Substitutions in a minibinder against a type I restriction enzyme R protein domain

The target was the type I restriction enzyme R protein N-terminal domain-containing protein from Desulfobacterales.

Target sequence: MADEHHYVFGETEDFLTGEVLTDTHDERYRQKIARILVEEKGYAKEDVRPRLDLMAQAGENRRQLMVDFAVSVDGKTAMIIRYAPGSLITRHRPCIAAARLLEPYQVPFVVVTNGEDAQVLDVKTGKVIAEGLDSIPDKAALEELAGDAAFDPIDDKRREMESRIIYTYEAVGACNCDIC

Starting minibinder sequence: QDPEEELKYFKEIIAILSELIDEFTDDLEEEYDDDDDEDKKEIKEFIKELKGYEKIYKEYEKKVEKIIKEKQ

The two are predicted to dock like this:
Amino acid sequence: MADEHHYVFGETEDFLTGEVLTDTHDERYRQKIARILVEEKGYAKEDVRPRLDLMAQAGENRRQLMVDFAVSVDGKTAMIIRYAPGSLITRHRPCIAAARLLEPYQVPFVVVTNGEDAQVLDVKTGKVIAEGLDSIPDKAALEELAGDAAFDPIDDKRREMESRIIYTYEAVGACNCDIC
Amino acid sequence: QDPEEELKYFKEIIAILSELIDEFTDDLEEEYDDDDDEDKKEIKEFIKELKGYEKIYKEYEKKVEKIIKEKQ
């Protein structure tokens, strides 16, 4: 049986940064999303930061969550995007937590996507406000949304809670499904 | 793969979930007041979700224990 890594087609160049990346099916979706943001939705490359690592902690235990893109308008991060294959709904809560922890303020919007579909969530309410890749806000739409949004930071007690929530989802998601 | 290792892993996750459930439950009673109503609701919902995960992992634990016993 061929190794999945040997099917990975070598290297590719990150559209946003020019960095050399491993060319995988997942990376091709991330590059697709990056191109949508810049070429279709009107964001400048400097306002789309890729591959942000967020360390989640529960006591002495630590796990990492990667935020695939952070999108800025007017000098503030207004939206984060998490790509992963499969179901979108299981990613809502950990991505909301990431939006509350990534910056010194709350990022008001989250997009979860598997590269073919997407859901846009309002972090304040926890609710899906739009669906589909086409519904990812363009620059003008995000500026309007952010103008009405609260970026208020959360206190240390709440930050600790959000970190434990991310840790739990990442720990559970590491389950070996050989039995399943 | 190794059912003994899987059993150990499931027991560890169950222990983590149980500890987190206890910690969030204590926080709910000690760290939030009536002015924090939306936070309390969110914590209650998350505790319910953690208990759901705990139940699932306990089911996995039982499944693996059965596999181990069948090899004895």
């Amino acid at each position: 049986m061929a190794d999945e890594h040997h099917y990975v087609f070598g290297e590719t160049e990150d559209f946003l940064t020019g960095e050399v990346l491993t060319d995988t099916h997942d990376e091709r979706y991330r590059q697709k999303i990056a191109r949508i943001l810049v070429e279709e939705k009107g964001y400048a490359k400097e306002d789309v930061r890729p591959r942000l690592d967020l360390m989640a902690q529960a006591g002495e235990n630590r796990r990492q969550l990667m935020v695939d893109f952070a999108v800025s308008v007017d000098g503030k991060t207004a939206m984060i995007i998490r790509y992963a294959p499969g179901s979108l709904i299981t990613r809502h809560r950990p991505c909301i937590a990431a939006a509350r922890l990534l910056e010194p303020y709350q990022v008001p919007f989250v997009v979860v996507t598997n590269g073919e579909d997407a859901q846009v969530l309002d972090v304040k309410t926890g609710k899906v406000i739009a669906e589909g890749l086409d519904s990812i806000p363009d620059k003008a739409a995000l500026e309007e949304l952010a103008g009405d949004a609260a970026f208020d930071p959360i206190d240390d007690k709440r930050r600790e809670m959000e970190s434990r929530i991310i840790y739990t989802y990442e720990a559970v998601g590491a389950c070996n499904c050989d039995i399943c | 793969q190794d059912p003994e290792e899987e059993l150990k892993y499931f027991k560890e996750i169950i222990a983590i979930l149980s500890e987190l459930i206890d910690e969030f439950t204590d926080d709910l009673e000690e760290e939030y007041d009536d002015d924090d109503d939306e936070d309390k609701k969110e914590i209650k919902e998350f505790i319910k979700e953690l208990k759901g995960y705990e139940k699932i992992y306990k089911e996995y634990e039982k499944k693996v224990e059965k596999i181990i016993k069948e090899k004895q």

All structures and binding effects described here were computed, and none was measured.

1. The first candidate, E23L/Y53M, left predicted binding essentially unchanged. It removed a charge from the binder's first helix and an aromatic ring from its second. Neither it nor the starting design could be placed reliably on the target, so no contacts could be compared. The starting design remained the template, the best design so far and the basis for the next candidate.

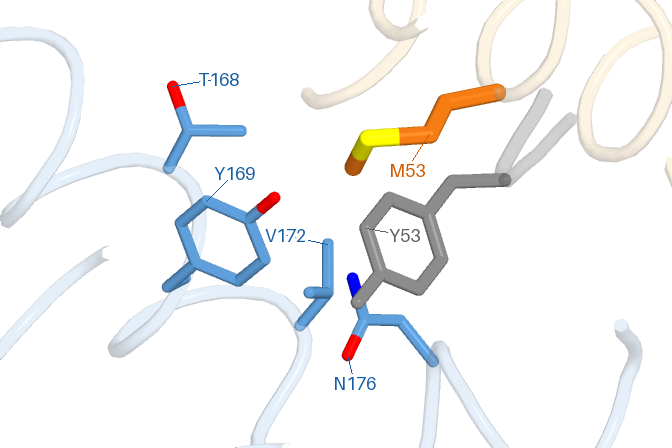
Binder substitution Y53M near target T168, Y169 and V172, with the old side chain in gray, the new one in orange and target residues in blue. Here and below, any dashes link polar atoms that lie close in one sampled model; some don't hold up in repeat predictions, and the text doesn't count them.

2. L20V/D27K gave a poorer predicted binder and was set aside. Both substitutions lay in the first helix, one shortening a hydrophobic side chain and the other reversing a charge. The binding position was still uncertain, leaving no contacts to explain the decline.

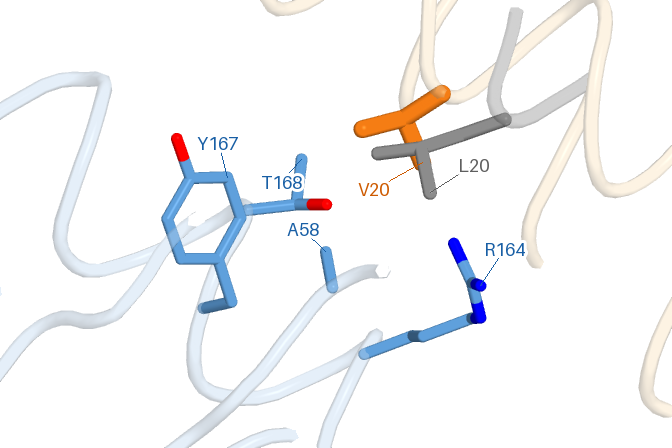
Binder substitution L20V near target R164, Y167 and T168.

3. With L20E/Y53W, the modelled interface improved greatly, and a well-defined pose emerged. Binder E20 formed a salt bridge with target R164 and lay against Y167 and T168 of the same target helix. On the binder's second helix, W53 rested on target Y169 and V172. A charge pair and a broad aromatic surface plausibly anchored both helices, although their separate contributions were unknown. This candidate became the template.

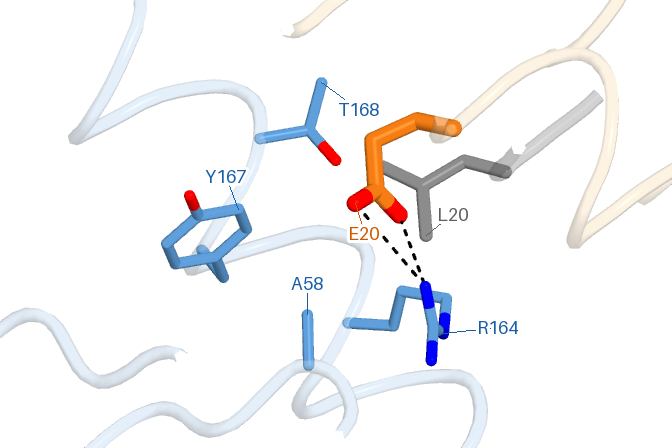
Binder substitution L20E beside target R164, Y167 and T168.

4. F24Y/F46Y was predicted to be severely damaging and was discarded. In the template, F24 of the first helix met target R164 and I165, while F46 of the second covered target I165, T168 and Y169. Adding a hydroxyl to each ring left the binder without a reliable pose. Burying a hydroxyl without a hydrogen-bond partner is costly, which may explain the result at either or both sites around target I165.

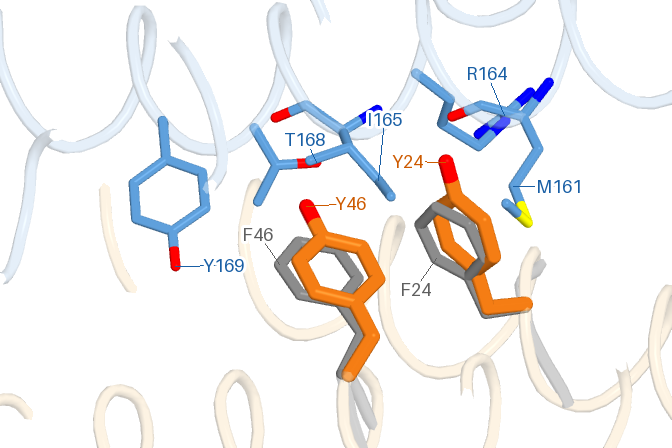
Binder substitutions F24Y/F46Y, laid onto the template's pose, near target M161, R164, I165, T168 and Y169.

5. The modelled interface deteriorated with E20M/F24M, and the template was kept. The binder adopted a different pose, in which M20 touched target R164 and I165 but could not form the glutamate's salt bridge. Binder M24 met target M161 instead of R164 and I165. Losing the charge pair, the rigid ring or both probably outweighed what the flexible methionines offered.

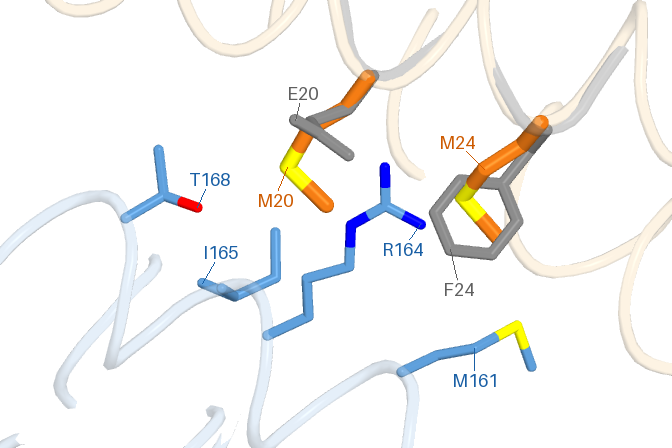
Binder substitutions E20M/F24M near target M161, R164, I165 and T168, with the template laid onto the new pose.

6. E12D/L50D was predicted to be tolerated but brought no gain, so it was not retained. Here too the pose differed. In the binder's first helix, E12 had grazed target C175, whereas D12 lay against target V172. In the second, L50 had rested on target T168, whereas D50 formed a salt bridge with target R93. That pairing may have offset lost hydrophobic contact, though the altered pose clouded the comparison.

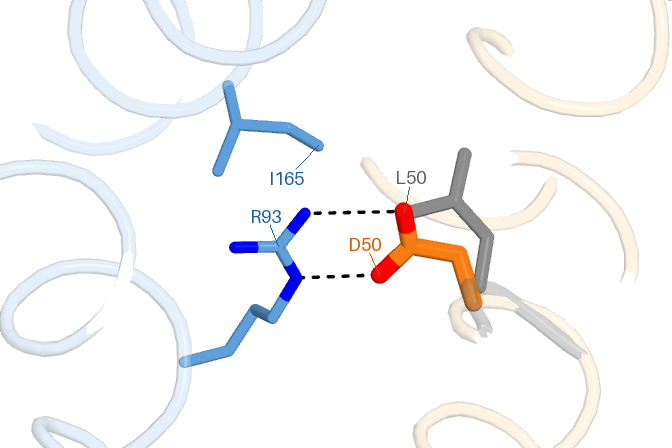
Binder substitution L50D near target R93 and I165, with the template laid onto the new pose.

7. E23W/D39E produced a better predicted binder and became the template. Binder E23 had touched only target R164, but W23 spread across target K157, E160, M161 and R164. Long side chains, even charged ones, have hydrocarbon stems that can support an indole ring. On the second helix, the longer E39 preserved the aspartate's salt bridge to target R158 and added packing against R158 and M161. The pose shifted, bringing binder I16 onto target Y167 and binder E49 onto target Y169, while binder F10, I13 and E20 each gave up some contact. Either substitution could have supplied the gain.

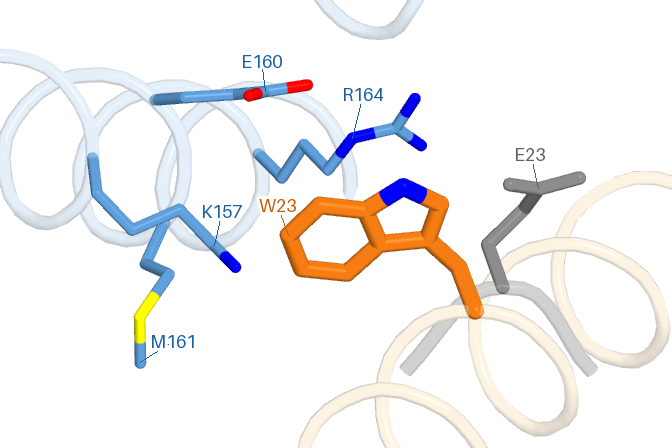
Binder substitution E23W beside target K157, E160, M161 and R164.

8. Predicted binding stayed about level with E6Q/E31D, and the template stood. Early in the binder's first helix, E6 had lacked a steady partner, and Q6 only brushed target I179. At the other end of that helix, D31 maintained the salt bridge that E31 had made with target K157, suggesting that either acid could serve. A new contact between binder Y60 and target C180 brought no evident benefit.

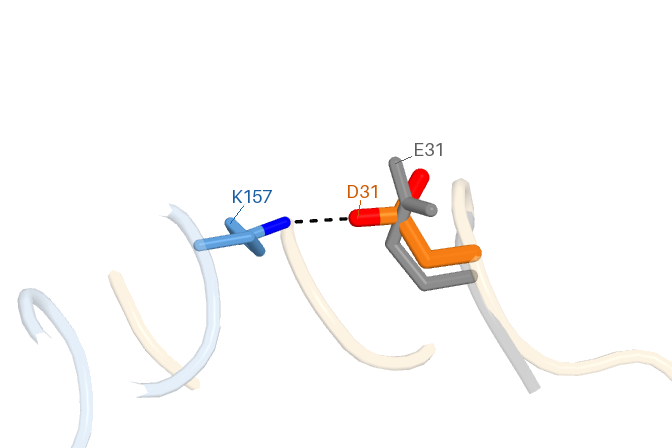
Binder substitution E31D beside target K157.

9. Q1M/E6L was predicted to be neutral and was not carried forward. The binder's terminal residue made no lasting target contact as either glutamine or methionine. Binder L6 reached target I179, as did binder F10, while binder E39 lost touch with target M161. Extra hydrophobic contact with the target's terminal loop thus yielded no net advantage, perhaps because that loop was flexible.

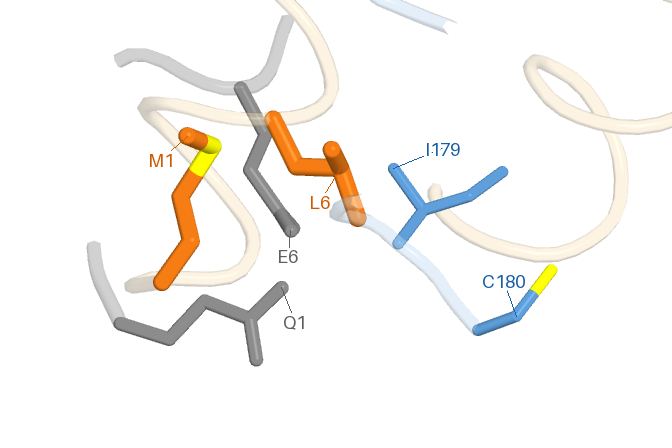
Binder substitutions Q1M/E6L, with target I179 and C180.

10. E20M/Y60N made a much poorer predicted binder and was dropped. Binder M20 packed against target A58, R164 and T168, but the salt bridge to R164 was gone. On the second helix, Y60 had lain against target I179, which the small, polar N60 scarcely reached. Binder Y57 picked up contact with that isoleucine, while binder E39, E49 and L50 lost contacts. As in candidate 5, an acid and an aromatic ring were removed together, so neither alone could be blamed.

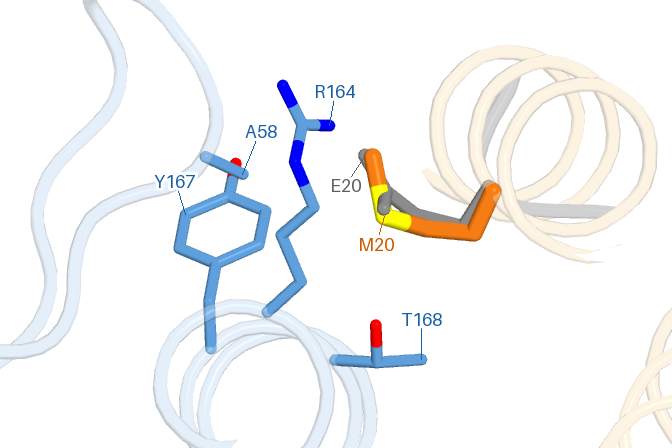
Binder substitution E20M beside target A58, R164, Y167 and T168.

11. I16L/E49V was predicted to be advantageous and supplied the next template. In the binder's first helix, I16 had contacted target Y167 and A171, while the differently branched L16 contacted Y167 and T168. In the second, V49 barely reached target Y169, giving up the packing and hydrogen bond that E49 had provided. Elsewhere, binder E6 settled against target C177 and hydrogen-bonded to the backbone of target D178, despite their like charges. Binder I13 and L17 drew away from target V172, and binder L50 from target T168. Leucine may have fitted better, but these mixed changes did not clearly explain the gain.

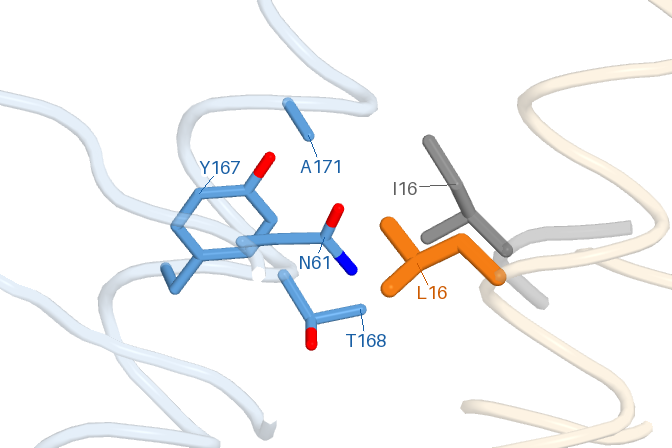
Binder substitution I16L near target N61, Y167, T168 and A171.

12. Y9F/W23F, both in the first helix, made little difference to predicted binding and was not adopted. Binder F9 still lay against target C175 but lacked the hydroxyl for the tyrosine's hydrogen bonds to the backbone of target A171 and C175. The smaller F23 kept target E160 and R164 while losing K157 and M161. Binder I13 regained target V172, and binder Y57 lost its hydrogen bond to that residue's backbone. Aromatic packing apparently sufficed at both substituted positions.

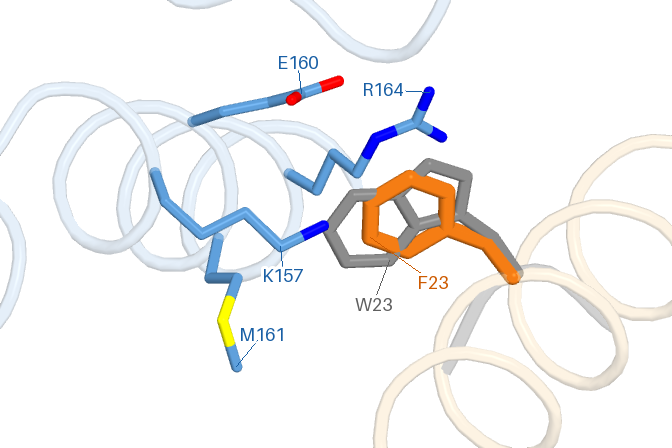
Binder substitution W23F beside target K157, E160, M161 and R164.

13. Under E6F/E20L the modelled interface deteriorated sharply, and the template was retained. Binder F6 found no steady partner, abandoning the glutamate's contacts with target C177 and D178. Binder F10 and Y60 also lost target C180. Binder L20 touched target R164 and T168 without a salt bridge. Position 6 had accepted glutamine and leucine on an earlier template, whereas every candidate that removed E20 had declined. This pointed to the lost charge pair, although the loosened contact with the target's terminal loop may also have mattered.

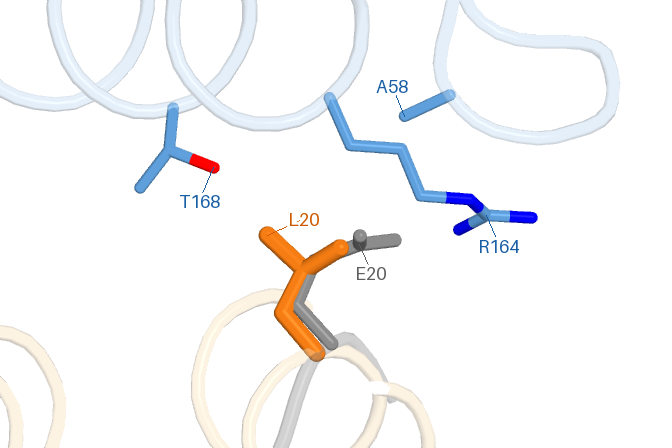
Binder substitution E20L beside target A58, R164 and T168.

14. L17I/Y32H was predicted to be tolerated, without enough benefit to replace the template. In the binder's first helix, L17 had only skimmed target T168 and V172, and I17 sat more closely on V172. In the binder's connecting loop, H32 lost the tyrosine's marginal contact with target M161. Binder E6 and F10 shed contacts with target C177 and C180, respectively. The small gain and losses appeared to balance.

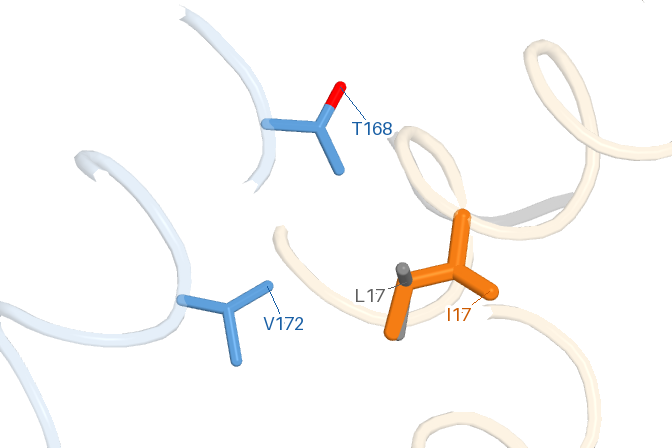
Binder substitution L17I near target T168 and V172.

15. F46V/L50I, both in the second helix, yielded a poorer predicted binder and was rejected. Binder F46 had spanned target I165 and Y169, but the smaller V46 reached only I165. Binder I50 pressed more closely on target T168 than leucine had, and binder L16, E20 and E31 gained contacts, while binder E6 lost its hold on target C177 and D178. The missing ring was a plausible cause, although two β-branched residues could also have made the binder's helix less stable.

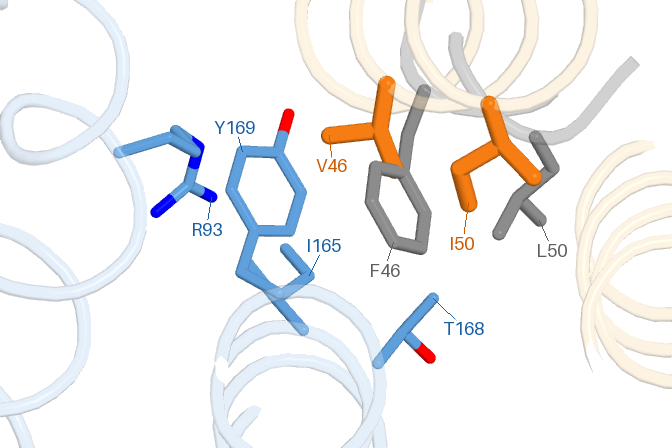
Binder substitutions F46V/L50I near target R93, I165, T168 and Y169.

The best design was candidate 11, carrying I16L/L20E/E23W/D39E/E49V/Y53W. It was a far better predicted binder than the starting design and had a confidently modelled interface.

Final minibinder sequence: QDPEEELKYFKEIIALLSEEIDWFTDDLEEEYDDDDDEEKKEIKEFIKVLKGWEKIYKEYEKKVEKIIKEKQ

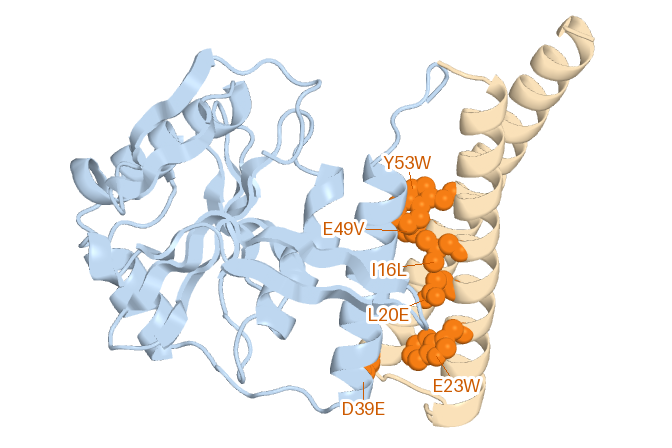
The final complex, with the target in pale blue, the binder in pale orange and side chains that differ from the start as orange spheres.

The predictions favored two binder helices lying along the target helix that includes K157 through V172, with acids facing its basic residues. Glutamate at binder position 20, paired with target R164, had the most consistent support, although it was never changed alone. Binder D27 paired with target K157, E39 with target R158, and E42 with target R100 and R158.

The favored packing was largely aromatic. It placed tryptophan or phenylalanine at binder position 23 over target E160 and R164, phenylalanines at 24 and 46 around target I165, and tryptophan at 53 on target T168, Y169 and V172. Binder L16 added aliphatic contact with target Y167 and T168, while binder Y9, F10 and Y60 held the target's terminal loop.

The predictions disfavored hydrophobic replacements for binder E20, tyrosines at 24 and 46 together, and pairs that included a nonaromatic residue at 24, 46 or 60. Because substitutions always came in pairs, these preferences remained inferences. Added hydrophobic contact did not reliably improve predicted binding, and it was best sought with the charge pair to target R164 and the central aromatic rings intact.